# Fitting an antibody to the KH domain of ribosomal protein uS3

The target was the type-2 KH domain of uS3, a protein of the small ribosomal subunit, from Thermotoga maritima. The site comprised a short glycine-arginine-lysine-glycine loop, the helices flanking it, and a patch near the domain's N-terminus.

Target sequence: IRKIIKNKYYHAGISEIYVERPDAERINITVKTARPGIIIGRKGSEITSLREELERKFNRRVVINIEEIK

Starting antibody Fv: VH: QVQLVESGGGVVRPGRSLRLSCAASGFTFSDHQMNWVRQAPGKGLEWVAYINRPGNKKYYRDSVKGRFTISRDDSKNTLYLQMNSLRTEDTAVYYCARYKYDRDGDPDPEDNRAVWGLGTTVTVSS VL: DIVMTQSPLSLSVTPGEPASISCRSSQSARNQYNYTFFDWYLQKPGHSPQLLIYLISDRASGVPDRFSGSGSGTEYTLKISRVEAEDVGVYYCMQEHDGSSTFGQGTKLEIK

Co-folded model of the target and the binder:
Amino acid sequence: IRKIIKNKYYHAGISEIYVERPDAERINITVKTARPGIIIGRKGSEITSLREELERKFNRRVVINIEEIK
Amino acid sequence: QVQLVESGGGVVRPGRSLRLSCAASGFTFSDHQMNWVRQAPGKGLEWVAYINRPGNKKYYRDSVKGRFTISRDDSKNTLYLQMNSLRTEDTAVYYCARYKYDRDGDPDPEDNRAVWGLGTTVTVSS
Amino acid sequence: DIVMTQSPLSLSVTPGEPASISCRSSQSARNQYNYTFFDWYLQKPGHSPQLLIYLISDRASGVPDRFSGSGSGTEYTLKISRVEAEDVGVYYCMQEHDGSSTFGQGTKLEIK
């Protein structure tokens, strides 16, 4: 998971990626980034594509939270 | 070369309809969200409508909701704006616009830059 | 709905002097990510709009570094450190949010 996000969005200035598994069916991801717009995309288009890709790859429900760092 | 070319503008009476087209070339049209933006004579820019990549989410400014329909045909690389029940305040130059887009963390300058057409003129007058 | 208010609406600048244009949004905290896209455009006389700044502060390709953008929340600013003759035109801020995009009214920049 961390490798996929870092490779895809390396220019967003990612500092940390937290991955939590609250149960066997879910993955919660928190990405701390200097440039949240790169990962979110206009109208949420990029973050929606990322969530769907991860759900297909890991066969789990995925929630992605973005936190801006300064 | 990335290009957007609008057509279908003209002079019509209030209450009539027009269909605008925007021909896209030089890029993978299906990969991009698209917008219509208009500019009344001597006035500022005004966003009109948006369509997402699959074409299943559409948004409109309040003043055109129910009268205008944005659509796309990715097999023809073409964006459309169906304008029904036209009013004099719809008089404007209509631009087809691709906003700047960063995608997948692998930016291609030609796929990422903003692109606007030259516009097509719609005049609604009695 | 979101309203974008630009100030000033008109600006007359001596070549070589700085210029500053502000844009205030009536933003609400409605989007899922608490984040909005903010761009600056220049429309030169007789031309389509061209992008200057995106993501609040990033210059588009080919835009000189005398253009800079900043801001957060509801207040955003475009600065031109040294105005040149080719900078003449109308400047628009644009904020993109969940269902829509909104342009400011425009700021006309002229040379004294």
């Amino acid at each position: 998971i961390r490798k996929i996000i870092k490779n895809k969005y390396y220019h967003a200035g990612i500092s940390e990626i937290y991955v939590e598994r609250p149960d066997a069916e879910r993955i919660n991801i928190t990405v701390k980034t200097a440039r949240p717009g790169i990962i979110i995309g206009r109208k949420g288009s990029e973050i929606t594509s990322l969530r769907e890709e991860l759900e297909r790859k890991f066969n789990r429900r995925v929630v992605i939270n973005i936190e801006e760092i300064k | 070369q990335v290009q957007l070319v609008e057509s279908g503008g003209g002079v019509v009476r209030p209450g009539r309809s027009l269909r605008l087209s925007c021909a896209a070339s030089g890029f993978t049209f299906s990969d991009h969200q698209m917008n219509w933006v208009r500019q009344a004579p001597g006035k500022g820019l005004e966003w009109v409508a948006y369509i997402n990549r699959p074409g299943n989410k559409k948004y409109y400014r309040d003043s055109v909701k129910g009268r205008f329909t944005i659509s796309r045909d990715d097999s023809k690389n073409t964006l459309y704006l169906q304008m029904n029940s036209l009013r004099t305040e719809d008089t404007a130059v209509y631009y087809c616009a691709r906003y700047k887009y960063d995608r997948d963390g692998d930016p291609d300058p030609e796929d990422n830059r903003a692109v606007w057409g030259l516009g097509t003129t719609v005049t609604v007058s009695s | 709905d979101i309203v974008m208010t630009q100030s000033p609406l008109s600006l007359s600048v001596t070549p070589g002097e700085p210029a500053s244009i502000s844009c205030r949004s009536s933003q609400s905290a409605r989007n899922q990510y608490n984040y909005t896209f903010f761009d600056w455009y220049l429309q030169k006389p007789g031309h389509s709009p061209q992008l200057l700044i995106y993501l609040i502060s990033d210059r588009a390709s080919g835009v000189p570094d005398r253009f800079s953008g900043s801001g957060s929340g509801t207040e955003y600013t475009l600065k031109i450190s040294r105005v040149e003759a080719e900078d003449v035109g109308v400047y628009y801020c644009m904020q993109e949010h969940d269902g829509s995009s909104t342009f400011g009214q425009g700021t006309k920049l002229e040379i004294k």

Structures and binding effects were all computed, and none was measured. HC and LC denote the antibody's heavy and light chains, each numbered sequentially.

## The heavy and light CDR3 loops

The first variant carried HC D104G, replacing an aspartate that rested against target K8. Predicted affinity rose, and this became the working design. The glycine only grazed target K8, Y9 and E46, but HC D106 gained packing and a hydrogen bond with target Y10. A more flexible backbone may have let the loop settle differently.

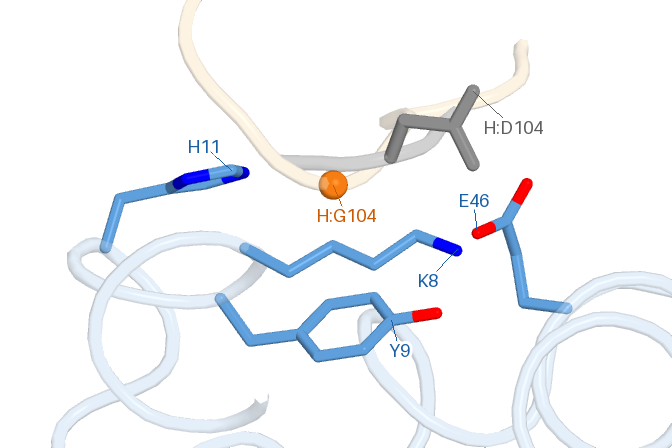
HC D104G near target K8, Y9, H11 and E46, with the old side chain gray, the new one orange and target residues blue. Throughout, dashed lines are the polar contacts of just the one model drawn; the text goes by what most predictions agree on, which may be fewer bonds.

LC S101R replaced a serine that brushed target K43. Predicted affinity fell sharply, and no reliable binding pose emerged. A long, positive arginine probably crowded or repelled the target's lysine.

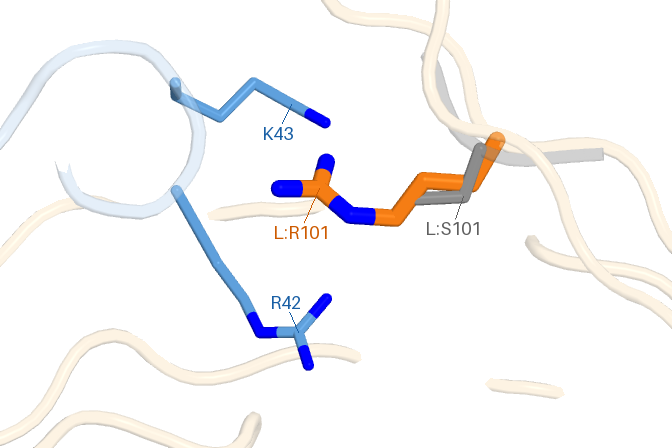
LC S101R laid onto the earlier design's pose, beside target R42 and K43.

HC D102F exchanged an aspartate that formed a salt bridge with target R35 and lay against I38. The replacement raised predicted affinity and was kept. Phenylalanine gave up the bridge but stayed against I38, plausibly a better match for that hydrophobic side chain. Elsewhere, HC Q33 gained packing with target R42, and HC Y101 lost its hydrogen bond to target E46.

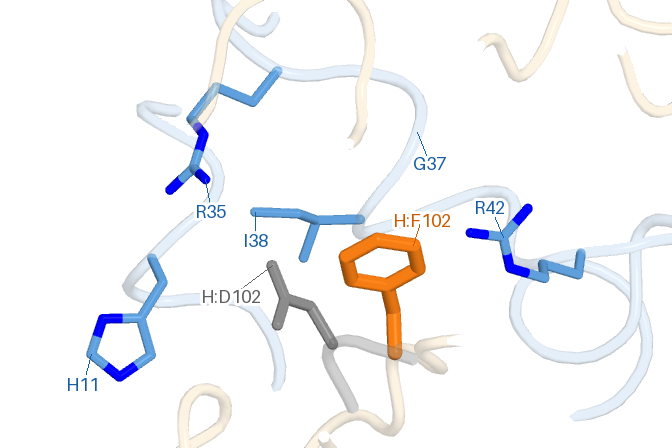
HC D102F with target H11, R35, G37, I38 and R42.

## CDR-L1 and the target's isoleucines

In LC Y33V, valine took the place of a tyrosine lying across target I40 and I47. The fall in predicted affinity was large, and the complex could not be modelled with confidence. Valine is hydrophobic, but it likely lacked the reach to cover both isoleucines.

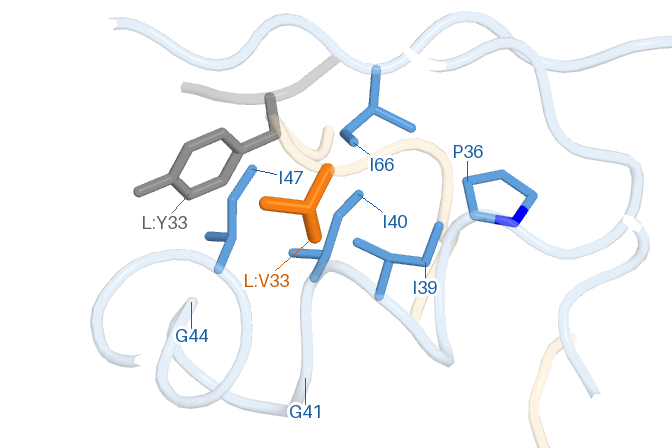
LC Y33V superimposed on the earlier design's pose, with target residues including I40, G44 and I47.

## The middle of CDR-H3

HC G105Q added a side chain to a glycine whose backbone hydrogen-bonded to that of target K8. Predicted affinity fell. Glutamine preserved the bond and added packing against K8, while LC L55 lost contact with target G37. The loop may have needed glycine's freedom more than an extra contact.

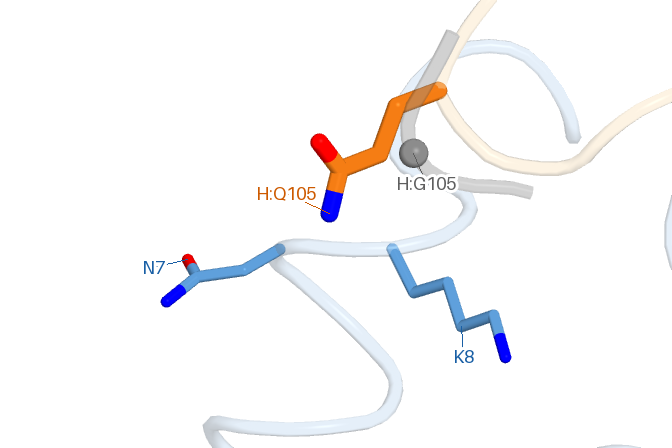
HC G105Q beside target N7 and K8.

HC R103P replaced an arginine in only glancing contact with target E46. This lowered predicted affinity. Proline touched E46 just as lightly, but neighboring HC F102 came away from target I38, suggesting that the constrained backbone had shifted the ring.

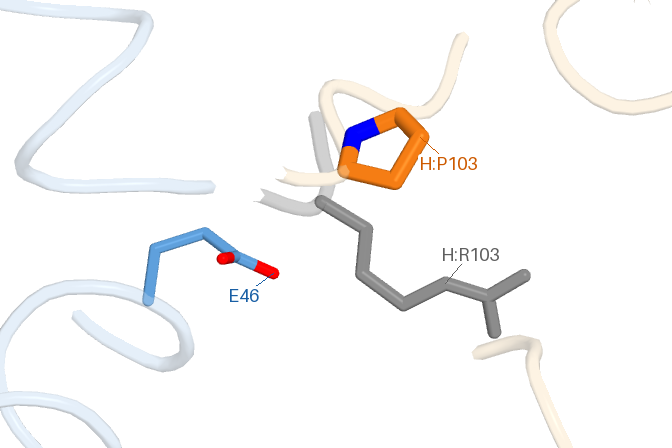
HC R103P next to target E46.

## The light chain opposite target R42 and K43

LC D39K reversed the charge of an aspartate that was salt-bridged to target R42. Predicted affinity dropped steeply, leaving no dependable pose. The lysine presumably turned an attraction into a repulsion.

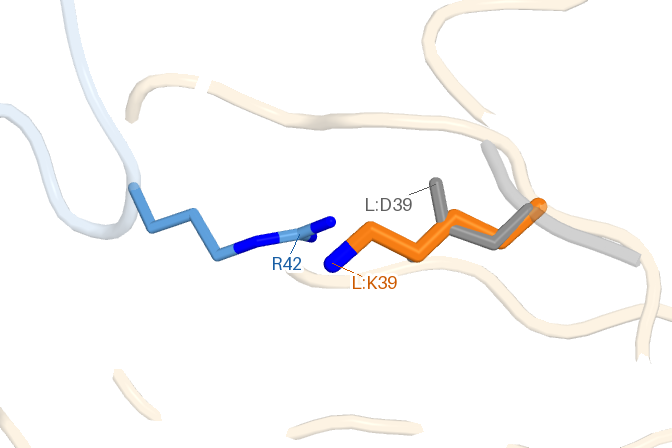
LC D39K placed on the earlier design's pose, with target R42.

LC E96Y replaced a glutamate that lay against target R42 and K43 and formed salt bridges with both. A large loss of predicted affinity followed, and the antibody's placement became uncertain. A neutral, bulky ring was probably a poor partner for the two positive charges.

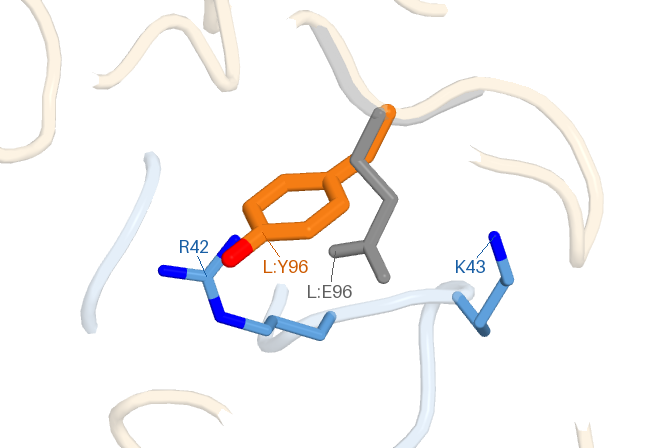
LC E96Y overlaid on the earlier design's pose, with target R42 and K43.

## Around the target's P36 to S45 stretch

The working design still held HC D104G/D102F when HC Y101D replaced a tyrosine that by then had no consistent target contact. Predicted affinity rose, so the aspartate was carried forward. It only skimmed target G41, R42 and S45, but HC D106 and P107 settled against target H11, and P107 also met target I38. Lost were the packing of HC Q33 against target R42 and the backbone hydrogen bonds from HC G105 to target K8 and from LC S100 to target K43. The benefit may have come from a rearranged CDR-H3, or from negative charge near the basic target loop.

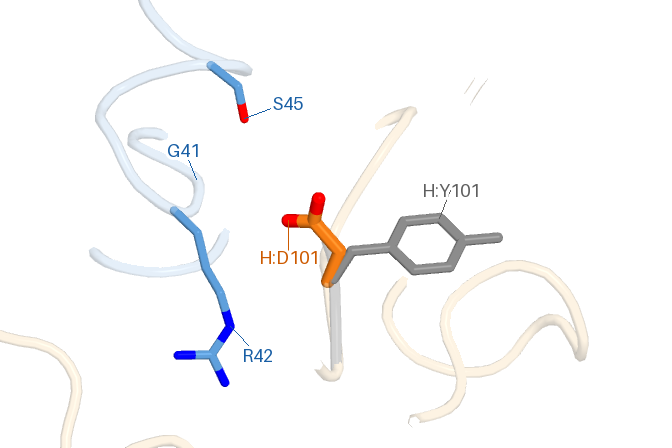
HC Y101D with target G41, R42 and S45.

LC Y35F removed the hydroxyl from a ring covering target P36, G37 and I40. Predicted affinity held about level, and tyrosine was retained. Phenylalanine covered the same residues, although LC L55 slipped off target G37. The ring appeared to matter more than its hydroxyl.

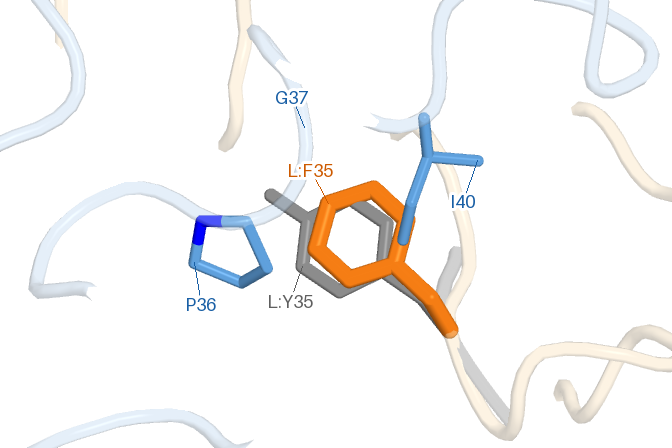
LC Y35F alongside target P36, G37 and I40.

HC Y99F made the same chemical change to a tyrosine resting on target R42. With little difference in predicted affinity, the working design stayed as it was. The new ring only brushed R42, while LC S101 gained a hydrogen bond to target K43, perhaps an even trade.

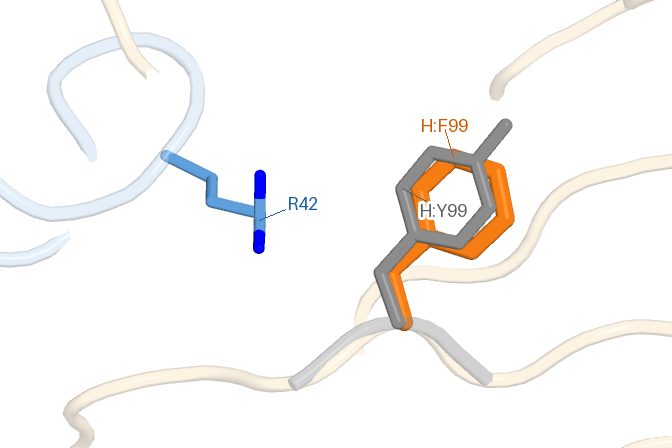
HC Y99F beside target R42.

LC L55F enlarged a leucine that sat against target G37. Predicted affinity scarcely moved, and the variant was set aside. Phenylalanine kept that contact, suggesting room for either side chain. HC D101 gained packing and a hydrogen bond with target R42, and LC S100 bonded to target K43. Possibly offsetting this, HC D106, HC P107 and LC Y33 lost their packing against target H11, I38 and G44, respectively.

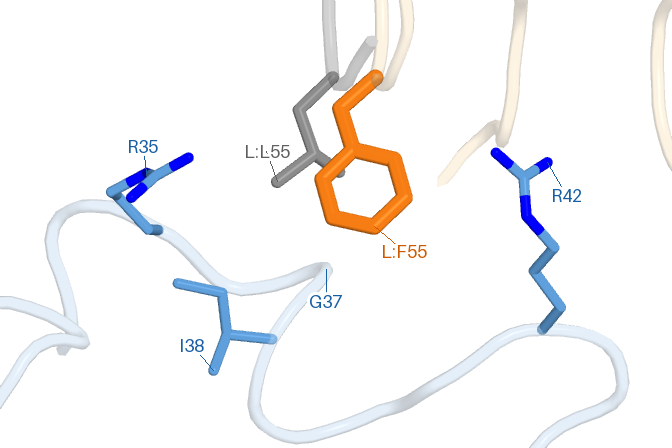
LC L55F with target R35, G37, I38 and R42.

HC K100G stripped the side chain from a lysine whose backbone hydrogen-bonded to target R42. Predicted affinity fell a long way. Yet the bond survived, and LC S100 gained one to target K43, while HC P107 left target I38. These contacts did not explain so large a loss, though the lysine may have supported the loop's shape.

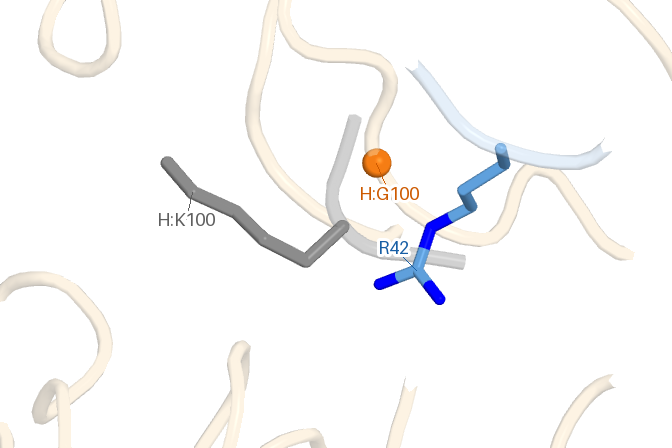
HC K100G next to target R42.

One variant combined HC Y99F/LC G99D, replacing the tyrosine against target R42 and a glycine that grazed target K43. Predicted affinity went up, and both replacements entered the working design. Each new residue touched the same target neighbor only lightly. LC E96 traded its salt bridge with target K43 for a hydrogen bond to that residue's backbone, LC S100 also bonded to K43, and HC D101 packed against target R42. Since HC Y99F alone had been neutral, LC G99D probably supplied the gain, by itself or together with the phenylalanine, perhaps by adding negative charge near the basic loop.

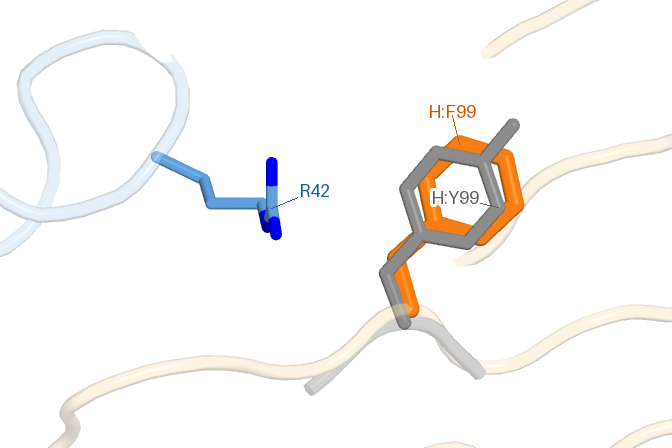
HC Y99F from the paired variant, with target R42.

## The heavy chain opposite target E46

HC R53K/R103P replaced two arginines, the first salt-bridged to target E46 and the second just reaching it. The pair reduced predicted affinity. Lysine maintained the bridge, and proline remained in marginal contact. Across CDR-H3, HC F99 and F102 packed against target R42 in place of HC D101, HC G105 regained its backbone bond to target K8, and HC D106 and P107 left target H11. Proline was the likelier cause, having been unfavorable alone, but the lysine was never tested separately.

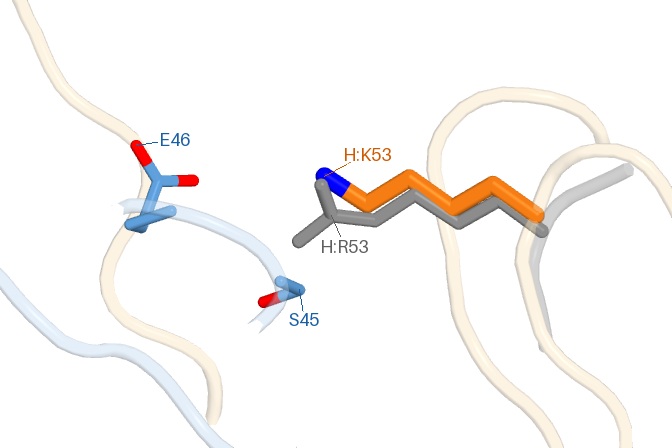
HC R53K with target S45 and E46.

## What the target asks of a binder

The best design overall carried HC Y99F/Y101D/D102F/D104G and LC G99D, and its predicted affinity stood far above that of the start.

Final sequence: VH: QVQLVESGGGVVRPGRSLRLSCAASGFTFSDHQMNWVRQAPGKGLEWVAYINRPGNKKYYRDSVKGRFTISRDDSKNTLYLQMNSLRTEDTAVYYCARFKDFRGGDPDPEDNRAVWGLGTTVTVSS VL: DIVMTQSPLSLSVTPGEPASISCRSSQSARNQYNYTFFDWYLQKPGHSPQLLIYLISDRASGVPDRFSGSGSGTEYTLKISRVEAEDVGVYYCMQEHDDSSTFGQGTKLEIK

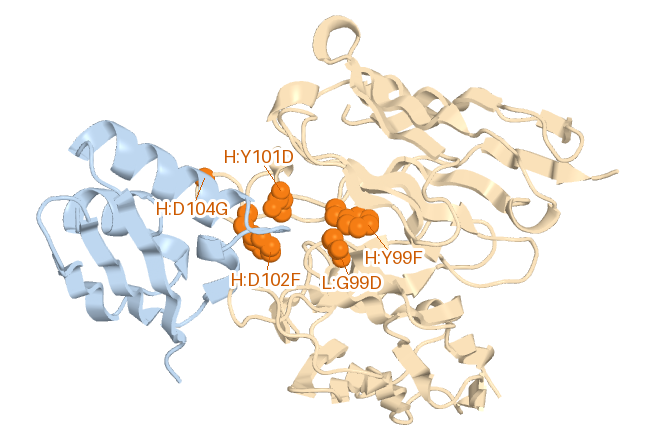
The whole final complex, with the target pale blue, the antibody pale orange and side chains that differ from the start as orange spheres.

The predictions favored acidic partners for target R42 and K43. LC D39 and E96 both formed salt bridges with R42, and variants adding aspartate nearby, at HC 101 and LC 99, fared well. Further charge pairs joined LC D58 to target R35 and HC R53 to target E46.

On the hydrophobic surface, they favored aromatic rings: LC Y33 over target I40 and I47, tyrosine or phenylalanine at LC 35 over target P36, G37 and I40, and HC F102 against target I38. Within CDR-H3, they preferred glycine at HC 104 and 105 and lysine over glycine at HC 100, so added flexibility was not useful everywhere.

The changes to avoid, by these predictions, were positive charge facing the basic loop, loss of its acidic partners, a short side chain at LC 33, and proline at HC 103.